# Editing a nanobody against a gamma-glutamylcyclotransferase

Let's begin with a glutamate, a negative charge set among aromatic side chains. It belongs to our target, a gamma-glutamylcyclotransferase from a Verrucomicrobiota bacterium, and it shares the site with several leucines and arginines.

Here is the target sequence: MGAADQPLDGCWLACYGTLRRRSLYARTNHTATGRLQFWGYGLVCGRLRWQRAYPALVSEPGLVRVEIYRINDPAAFTWLDAYEGYIPGRPARSLFLRRLTPLHHPRLRVWVYHLNTALKLFGPPGDVPPMAEVREARRWISFG

And here is our starting binder, a 112-residue nanobody: EVQLVESGGGLVQAGGSLRLSCVASGITFLSPYMAWYRQPPGNERDWVATIIGDSTDYADSVKGRFTVSRDNAKNTLYLQMNSLEPEDTATYYCWDGLNRIWGQGTLVTVSS

A model of the two together, with the target as the first chain:
Amino acid sequence: MGAADQPLDGCWLACYGTLRRRSLYARTNHTATGRLQFWGYGLVCGRLRWQRAYPALVSEPGLVRVEIYRINDPAAFTWLDAYEGYIPGRPARSLFLRRLTPLHHPRLRVWVYHLNTALKLFGPPGDVPPMAEVREARRWISFG
Amino acid sequence: EVQLVESGGGLVQAGGSLRLSCVASGITFLSPYMAWYRQPPGNERDWVATIIGDSTDYADSVKGRFTVSRDNAKNTLYLQMNSLEPEDTATYYCWDGLNRIWGQGTLVTVSS
Repeated sequence: MGAADQPLDGCWLACYGTLRRRSLYARTNHTATGRLQFWGYGLVCGRLRWQRAYPALVSEPGLVRVEIYRINDPAAFTWLDAYEGYIPGRPARSLFLRRLTPLHHPRLRVWVYHLNTALKLFGPPGDVPPMAEVREARRWISFG
Repeated sequence: EVQLVESGGGLVQAGGSLRLSCVASGITFLSPYMAWYRQPPGNERDWVATIIGDSTDYADSVKGRFTVSRDNAKNTLYLQMNSLEPEDTATYYCWDGLNRIWGQGTLVTVSS
């Protein structure tokens, strides 16, 4: 009997910036409420750029180290979408776009917030990636 | 350092009006990307309105009744709410898209 397994897609969130464990803990306490459960680290294809004070994932060559969380309560997305400025049904007005994205490592499809580069309000994001994070992401691939 | 403080909430009769204010401090100018959200009691936080530069957009449930505007000289975002209905009862939050911060919220209660 093949009970339809819930797809593993949609069960995971990847965070690379202000939603990371330390910032998430300090600002929203979502992990303390049990809605998100830290699982581990991974690598997503793309590049971090800086939208003023915040990193933003864009679709350019590279690898970005992410924290991976299991989503225990999908109501977390209502808060996360609001925080990231993703408005379902209004992608053209959204600051970030939430997309189900295959990780480079491990082999999971995860939700991640990508910068909406079509929204040209602030000009192009700055090109100041932390070199230590880029090198650490490459070391992850080497061992993976 | 950057803070948003909402005010103007309160108890209002159905059909009435309120104007909410969101004052930004710790910055020289309001972010060009500001929004209003609301959280009804026991429910999820919902998008209400967005202002990007001079361009505005509204949730379907409030379109034609609510108007978002800004006064950059006062670092203040406004939400004019007309023809209020009991389902508009919620805590209203101001959001700054550039700094990605929220205010503390202001409670609006619409009585029938």

Every structure here, and every verdict on binding, is computed rather than measured. Numbering runs sequentially along each chain and follows no antibody scheme.

At the start, the binder's CDR3 loop reaches that glutamate, target Glu84. CDR1 lies against target Leu95, Leu119 and Leu121, while binder Asp57 and Asp60 meet the target's positive patch at Arg90 and Arg93. Each candidate is made from the current lead, the best design so far.

## Arginine 100 to valine

We first change arginine 100 to valine, in CDR3. The arginine forms a salt bridge with target Glu84 and rests against Tyr54, Leu95 and Phe96. With this edit, the binder may well bind far less avidly. No reliable pose emerges, plausibly because a short, neutral side chain can neither reach the glutamate nor balance its charge. We keep the starting design.

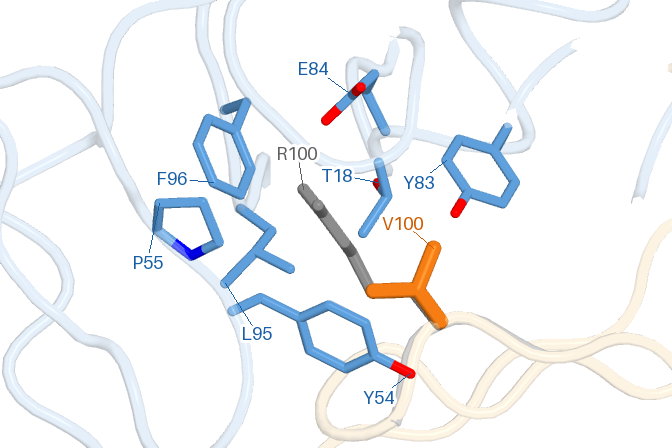
Arginine 100 to valine, laid onto the earlier pose near target Tyr54, Glu84 and Phe96, with the old side chain gray, the new one orange and target residues blue. Each close-up shows one of several predicted models, with close polar atoms joined by dashes; the text counts only contacts that most of the models share.

## Serine 31 to arginine, leucine 98 to methionine

Binder Ser31, in CDR1, has no steady partner, while Leu98, in CDR3, touches target Arg52 and Phe122. From what the model says, this pair of edits likely has no effect on binding. The arginine only grazes those same target residues, and the methionine keeps the leucine's contacts. A backbone hydrogen bond to target Tyr54 passes from binder Asn99 to Gly97. Little seems gained or lost, and neither edit is kept.

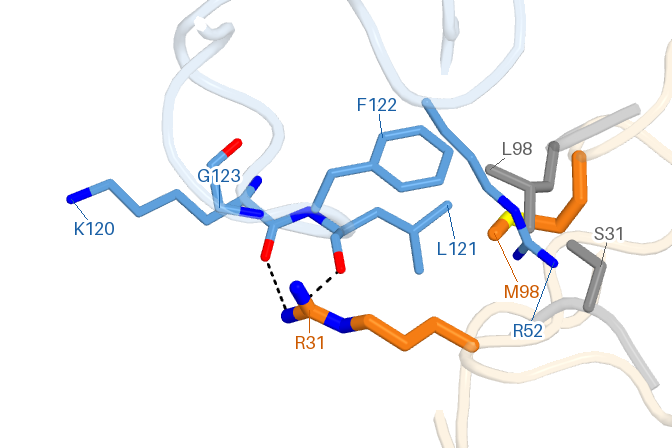
Serine 31 to arginine and leucine 98 to methionine, beside target Arg52, Leu121 and Phe122.

## Leucine 98 to phenylalanine

Now the leucine against target Arg52 and Phe122 becomes an aromatic ring. The predicted result is a probable wash. Phenylalanine meets the same partners, suggesting that this spot accepts hydrophobic side chains of different shapes. The leucine stays.

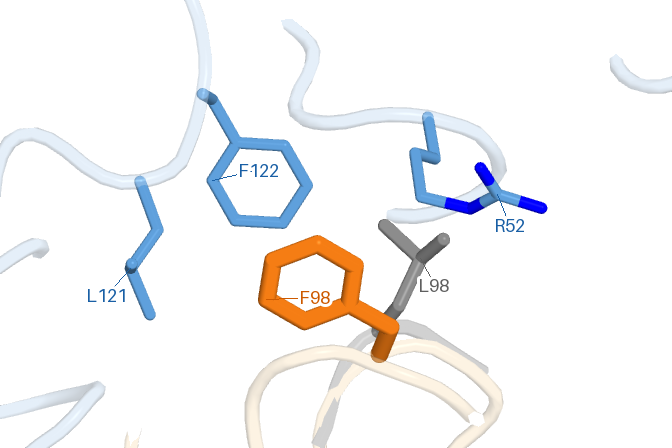
Leucine 98 to phenylalanine, with target Arg52, Leu121 and Phe122.

## Proline 32 to tyrosine, leucine 98 to methionine

Binder Pro32, in CDR1, only brushes target Leu121, and Leu98 still lies against target Arg52 and Phe122. In silico, this candidate's affinity improves over the current lead. The tyrosine settles against Leu121, while the methionine retains just Phe122. A larger ring covering the target's leucine is an attractive explanation, since methionine brought no evident gain earlier, but the tyrosine is not tested alone. We carry both edits forward.

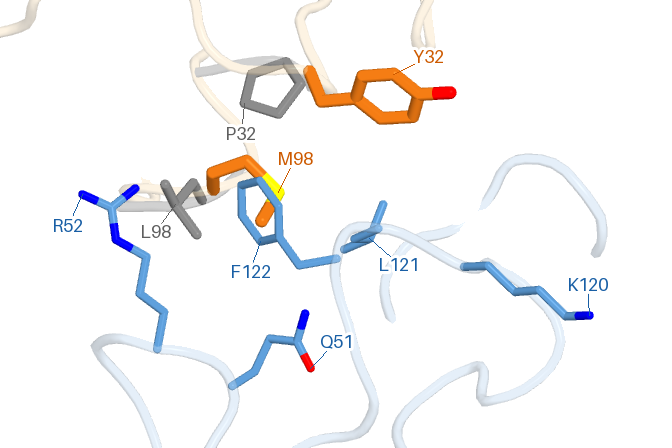
Proline 32 to tyrosine and leucine 98 to methionine, near target Gln51, Arg52, Leu121 and Phe122.

## Tyrosine 33 to histidine, methionine 98 to phenylalanine

Binder Tyr33, in CDR1, hydrogen-bonds to the backbone of target Arg93 and touches that residue, Leu95, Leu119 and Leu121. Binder Met98 touches target Phe122. Introducing these edits sharply decreases predicted affinity, leaving no dependable pose. Phenylalanine was tolerated earlier, so suspicion falls on placing a smaller, more polar histidine among leucines, although the pair cannot settle that. Both are dropped.

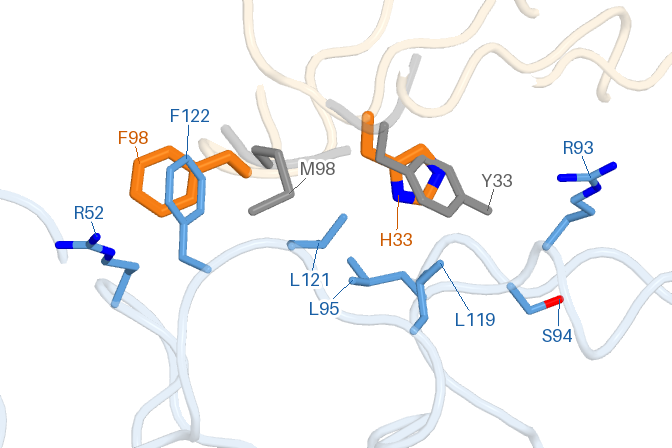
Tyrosine 33 to histidine and methionine 98 to phenylalanine, with target Arg93, Leu95, Leu119, Leu121 and Phe122.

## Glycine 97 to threonine

Binder Gly97, in CDR3, makes only glancing contact with target Tyr54 and Leu95. The computed effect of threonine here is unfavorable. It does lean on target Leu95, but binder Tyr33 loses that leucine. Binder Trp95 trades target Glu84 and Gly85 for Ala82, and binder Glu44 picks up target Ala75. The added bulk apparently unsettles its neighbours, so glycine stays.

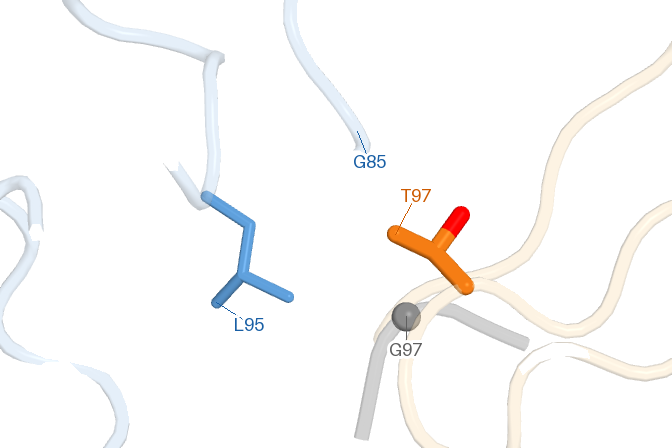
Glycine 97 to threonine, beside target Gly85 and Leu95.

## Threonine 50 to serine

Binder Thr50, in CDR2, just reaches target Ile87. With serine in its place, the binder may well bind less avidly. The faint contact with Ile87 remains, so the contacts don't explain this prediction. We keep threonine.

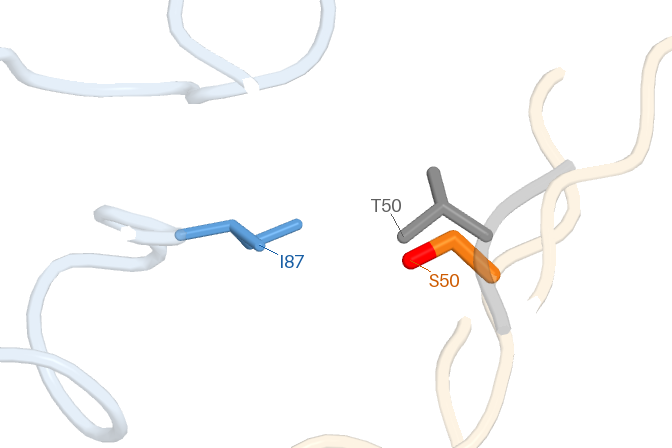
Threonine 50 to serine, next to target Ile87.

## Tyrosine 33 to glutamate, tyrosine 58 to tryptophan

Binder Tyr33 spans target Arg93 and the leucine patch, while Tyr58, in CDR2, hydrogen-bonds through its backbone to target Arg90. From what the model says, these edits likely diminish binding greatly. There is no trustworthy pose to inspect. Burying a carboxylate among leucines could be costly, though the tryptophan may share the blame. The current lead stands.

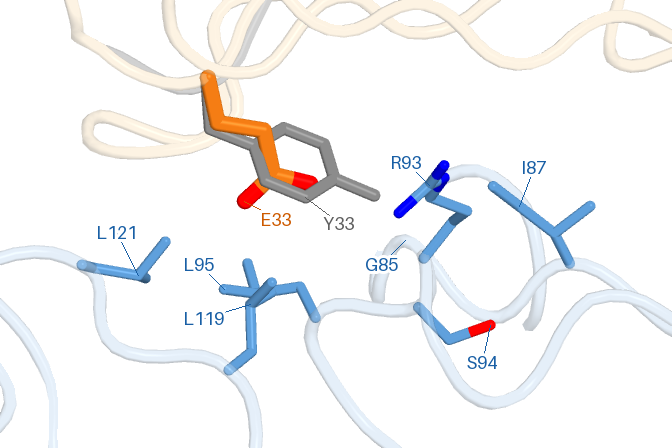
Tyrosine 33 to glutamate, laid onto the earlier pose near target Arg93, Leu95, Leu119 and Leu121.

## Methionine 98 to arginine, arginine 100 to glycine

Binder Met98 rests on target Phe122. Binder Arg100 now hydrogen-bonds to target Thr18, besides pairing with Glu84 and touching Tyr54 and Phe96. The prediction for this candidate is a probable impairment, and a large one, with no settled pose. Net charge is preserved, so its placement presumably matters: glycine abandons Glu84, and the new arginine could lie near target Arg52. Neither edit survives.

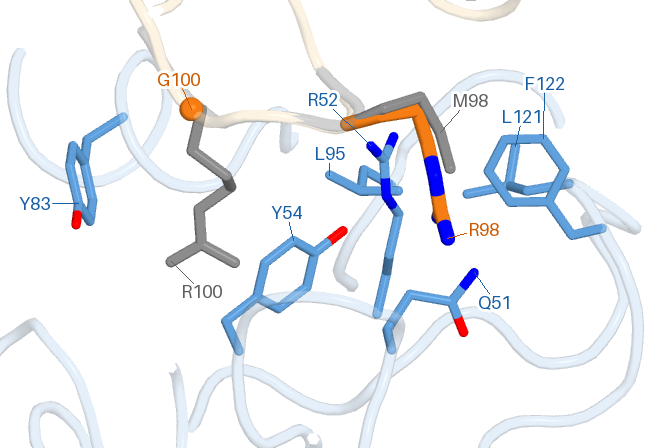
Methionine 98 to arginine and arginine 100 to glycine, laid onto the earlier pose near target Arg52, Tyr54 and Phe122.

## Arginine 100 to lysine

Take that arginine again, with its target partners Thr18, Tyr54, Glu84 and Phe96, and make it lysine. In silico, affinity improves over the current lead. Lysine gives up the Thr18 hydrogen bond, keeps the salt bridge and aromatic neighbours, and adds packing against target Tyr83 and Glu84. Binder Gly97 also gains a backbone hydrogen bond to target Tyr54. The slimmer cation probably fits this pocket better, and we carry it forward.

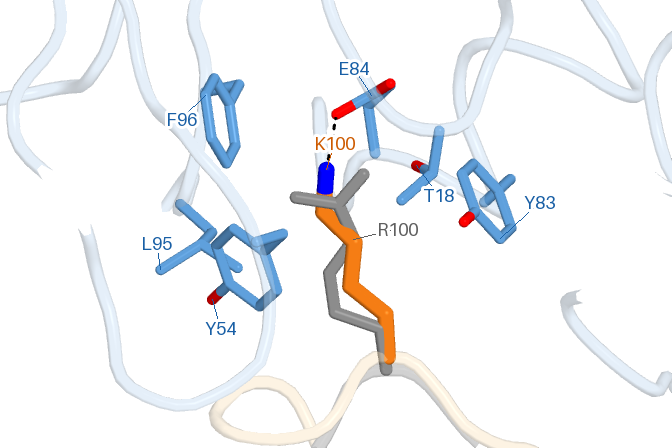
Arginine 100 to lysine, among target Tyr54, Tyr83, Glu84 and Phe96.

## Tyrosine 33 to histidine, glycine 97 to leucine

Binder Tyr33 still covers target Arg93 and the leucines, and binder Gly97 has its backbone bond to target Tyr54. Introducing histidine and leucine greatly decreases predicted affinity, and no convincing pose is found. Either could be responsible, since histidine appeared in an earlier losing pair and even threonine was unwelcome at position 97. We discard both.

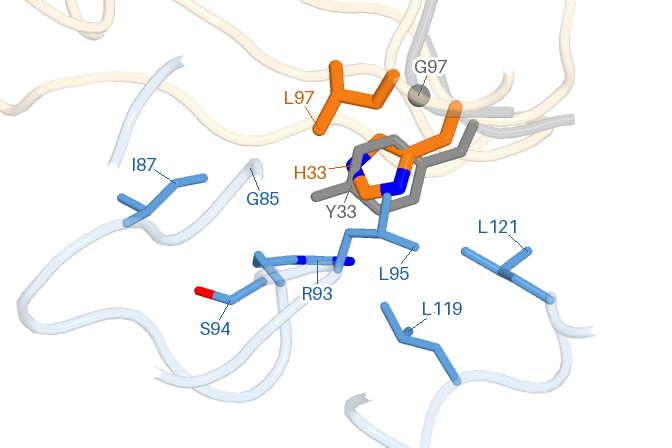
Tyrosine 33 to histidine and glycine 97 to leucine, near target Gly85, Arg93, Leu95 and Leu121.

## Isoleucine 52 to leucine, aspartate 57 to glutamine

In CDR2, binder Ile52 skims target Arg93, Leu119 and Leu121, while Asp57 forms salt bridges with target Arg90 and Arg93. The computed effect of editing both is unfavorable. The pose shifts: both new side chains touch target Ile87, the leucine also meets Arg93, and position 57 loses its salt bridges. Binder Tyr33 moves toward target Ala82 and Gly85. Losing a charged anchor may let the binder slide, though we can't separate the edits. Neither is kept.

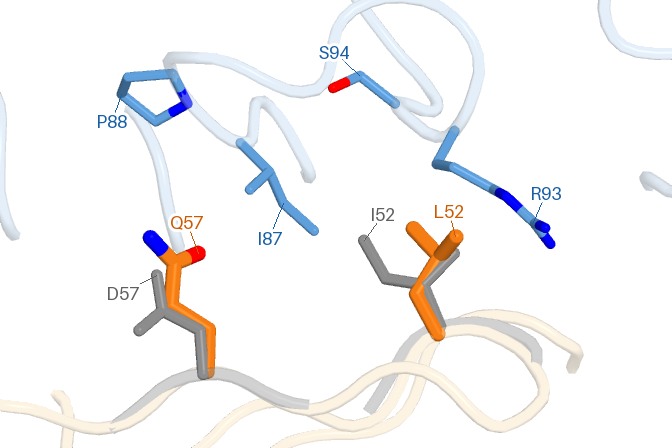
Isoleucine 52 to leucine and aspartate 57 to glutamine, with the old binder laid onto the new pose near target Ile87 and Arg93.

## Tyrosine 33 to leucine, lysine 100 to glutamine

This candidate replaces binder Tyr33, on target Arg93 and the leucines, and binder Lys100, paired with target Glu84 in the aromatic pocket. With these edits, the binder may well bind far less avidly. The model cannot place it with confidence. Glutamine offers length without charge, so a lost salt bridge is a reasonable suspect, with the leucine's part unknown. The current lead is unchanged.

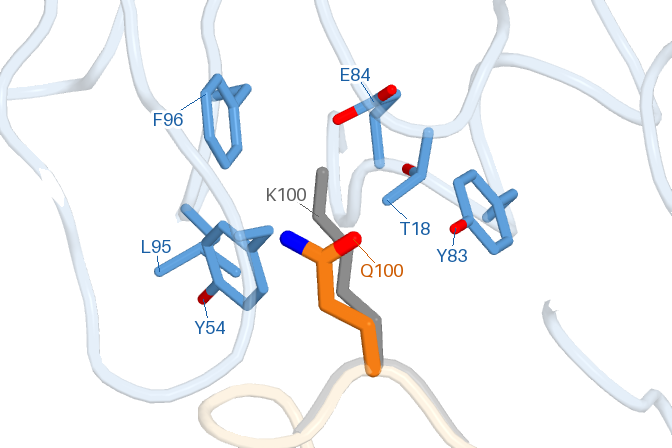
Lysine 100 to glutamine, laid onto the earlier pose among target Tyr54, Tyr83, Glu84 and Phe96.

## Phenylalanine 29 to serine, tyrosine 33 to proline

Both edits fall in CDR1, where Phe29 has no steady partner and Tyr33 holds target Arg93 and the leucines. From what the model says, the pair likely enhances binding. Serine grazes target Phe122, and proline keeps target Leu95 and Leu119 while giving up Arg93 and Leu121. Meanwhile, binder Tyr32 gains a hydrogen bond to target Gln51, and binder Lys100 gains one to target Thr18, along with contact with Leu95.

So tyrosine is dispensable at position 33. Perhaps proline shapes the loop in a way that histidine, glutamate and leucine cannot, or perhaps the serine helps it settle. Both edits go forward.

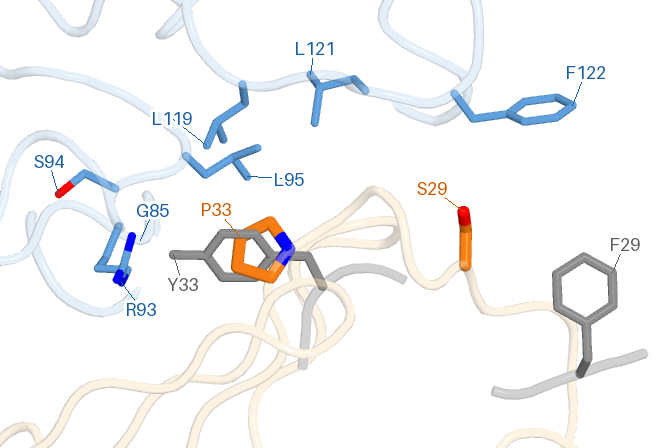
Phenylalanine 29 to serine and tyrosine 33 to proline, with target Arg93, Leu95, Leu119 and Phe122.

## Threonine 50 to glycine, lysine 100 to asparagine

Binder Thr50 lightly touches target Ile87 and Arg93. Binder Lys100 bonds to target Thr18 and Glu84 and lies against Tyr54, Tyr83 and Leu95. The prediction here is a probable, severe impairment, with no credible pose. Asparagine is likely a poor stand-in for a long cation, and trimming position 50 was already unfavorable alone. We keep neither.

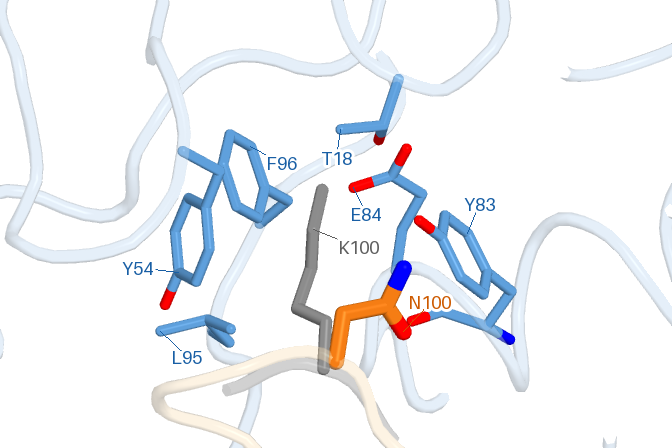
Lysine 100 to asparagine, laid onto the earlier pose near target Thr18, Tyr54, Tyr83 and Glu84.

## Tyrosine 32 to arginine

Binder Tyr32 hydrogen-bonds to target Gln51 and nestles against it, Leu95 and Leu121. In silico, the arginine candidate's affinity declines steeply relative to the current lead. Those contacts vanish, the new charge sits close to target Arg52, and binder Pro33 loses target Leu95. Repulsion probably compounds the lost packing. Tyrosine stays.

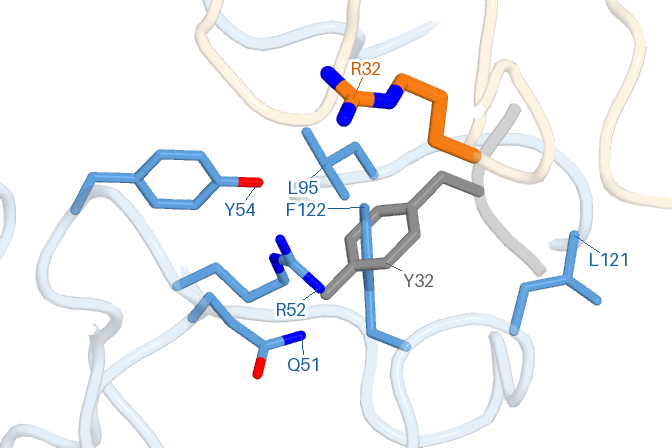
Tyrosine 32 to arginine, near target Gln51, Arg52, Leu95 and Leu121.

## Tyrosine 58 to histidine

Binder Tyr58 hydrogen-bonds to target Arg90 through its backbone. Introducing histidine leaves predicted affinity essentially unchanged. The bond persists, presumably because it depends little on the side chain. We stay with the current lead.

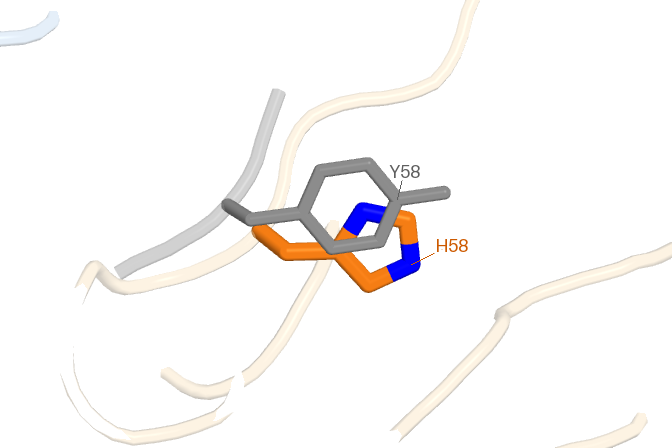
Tyrosine 58 to histidine, with no target residue close enough to be drawn.

## The edits taken together

Our best design combines phenylalanine 29 to serine, proline 32 to tyrosine, tyrosine 33 to proline, leucine 98 to methionine and arginine 100 to lysine. It is predicted to bind far better than the start, with moderate confidence in the modelled interface.

Here is its sequence: EVQLVESGGGLVQAGGSLRLSCVASGITSLSYPMAWYRQPPGNERDWVATIIGDSTDYADSVKGRFTVSRDNAKNTLYLQMNSLEPEDTATYYCWDGMNKIWGQGTLVTVSS

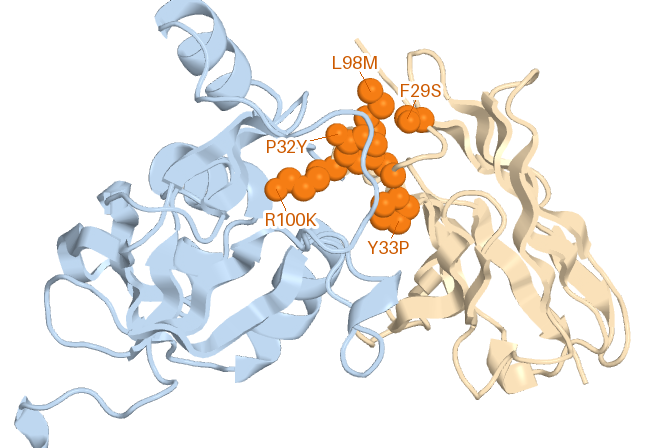
The whole final complex, with the target pale blue, the binder pale orange and the side chains that differ from the start as orange spheres.

So what does this target want? The predictions favor a long cation at binder position 100, lysine ahead of arginine, to meet target Glu84 among its aromatic neighbours. Over the target's leucines, they favor binder Tyr32, which also bonds to target Gln51, and Pro33 in the company of Ser29. They favor keeping binder Gly97 and Thr50, and the Ile52 and Asp57 pair beside target Arg90 and Arg93. Binder framework residues Tyr37, Glu44, Trp47, Asp60 and Trp102 also make contact, as does Trp95 in CDR3, but their preferences are untested.

There appears to be room for leucine, methionine or phenylalanine at binder position 98, and for tyrosine or histidine at 58. The predictions steer us away from a neutral residue at 100, bulk at 97 and a positive charge at 32 beside target Arg52. More tentatively, because those edits came in pairs, they discourage histidine, glutamate or leucine at 33, and giving up the negative charge at 57.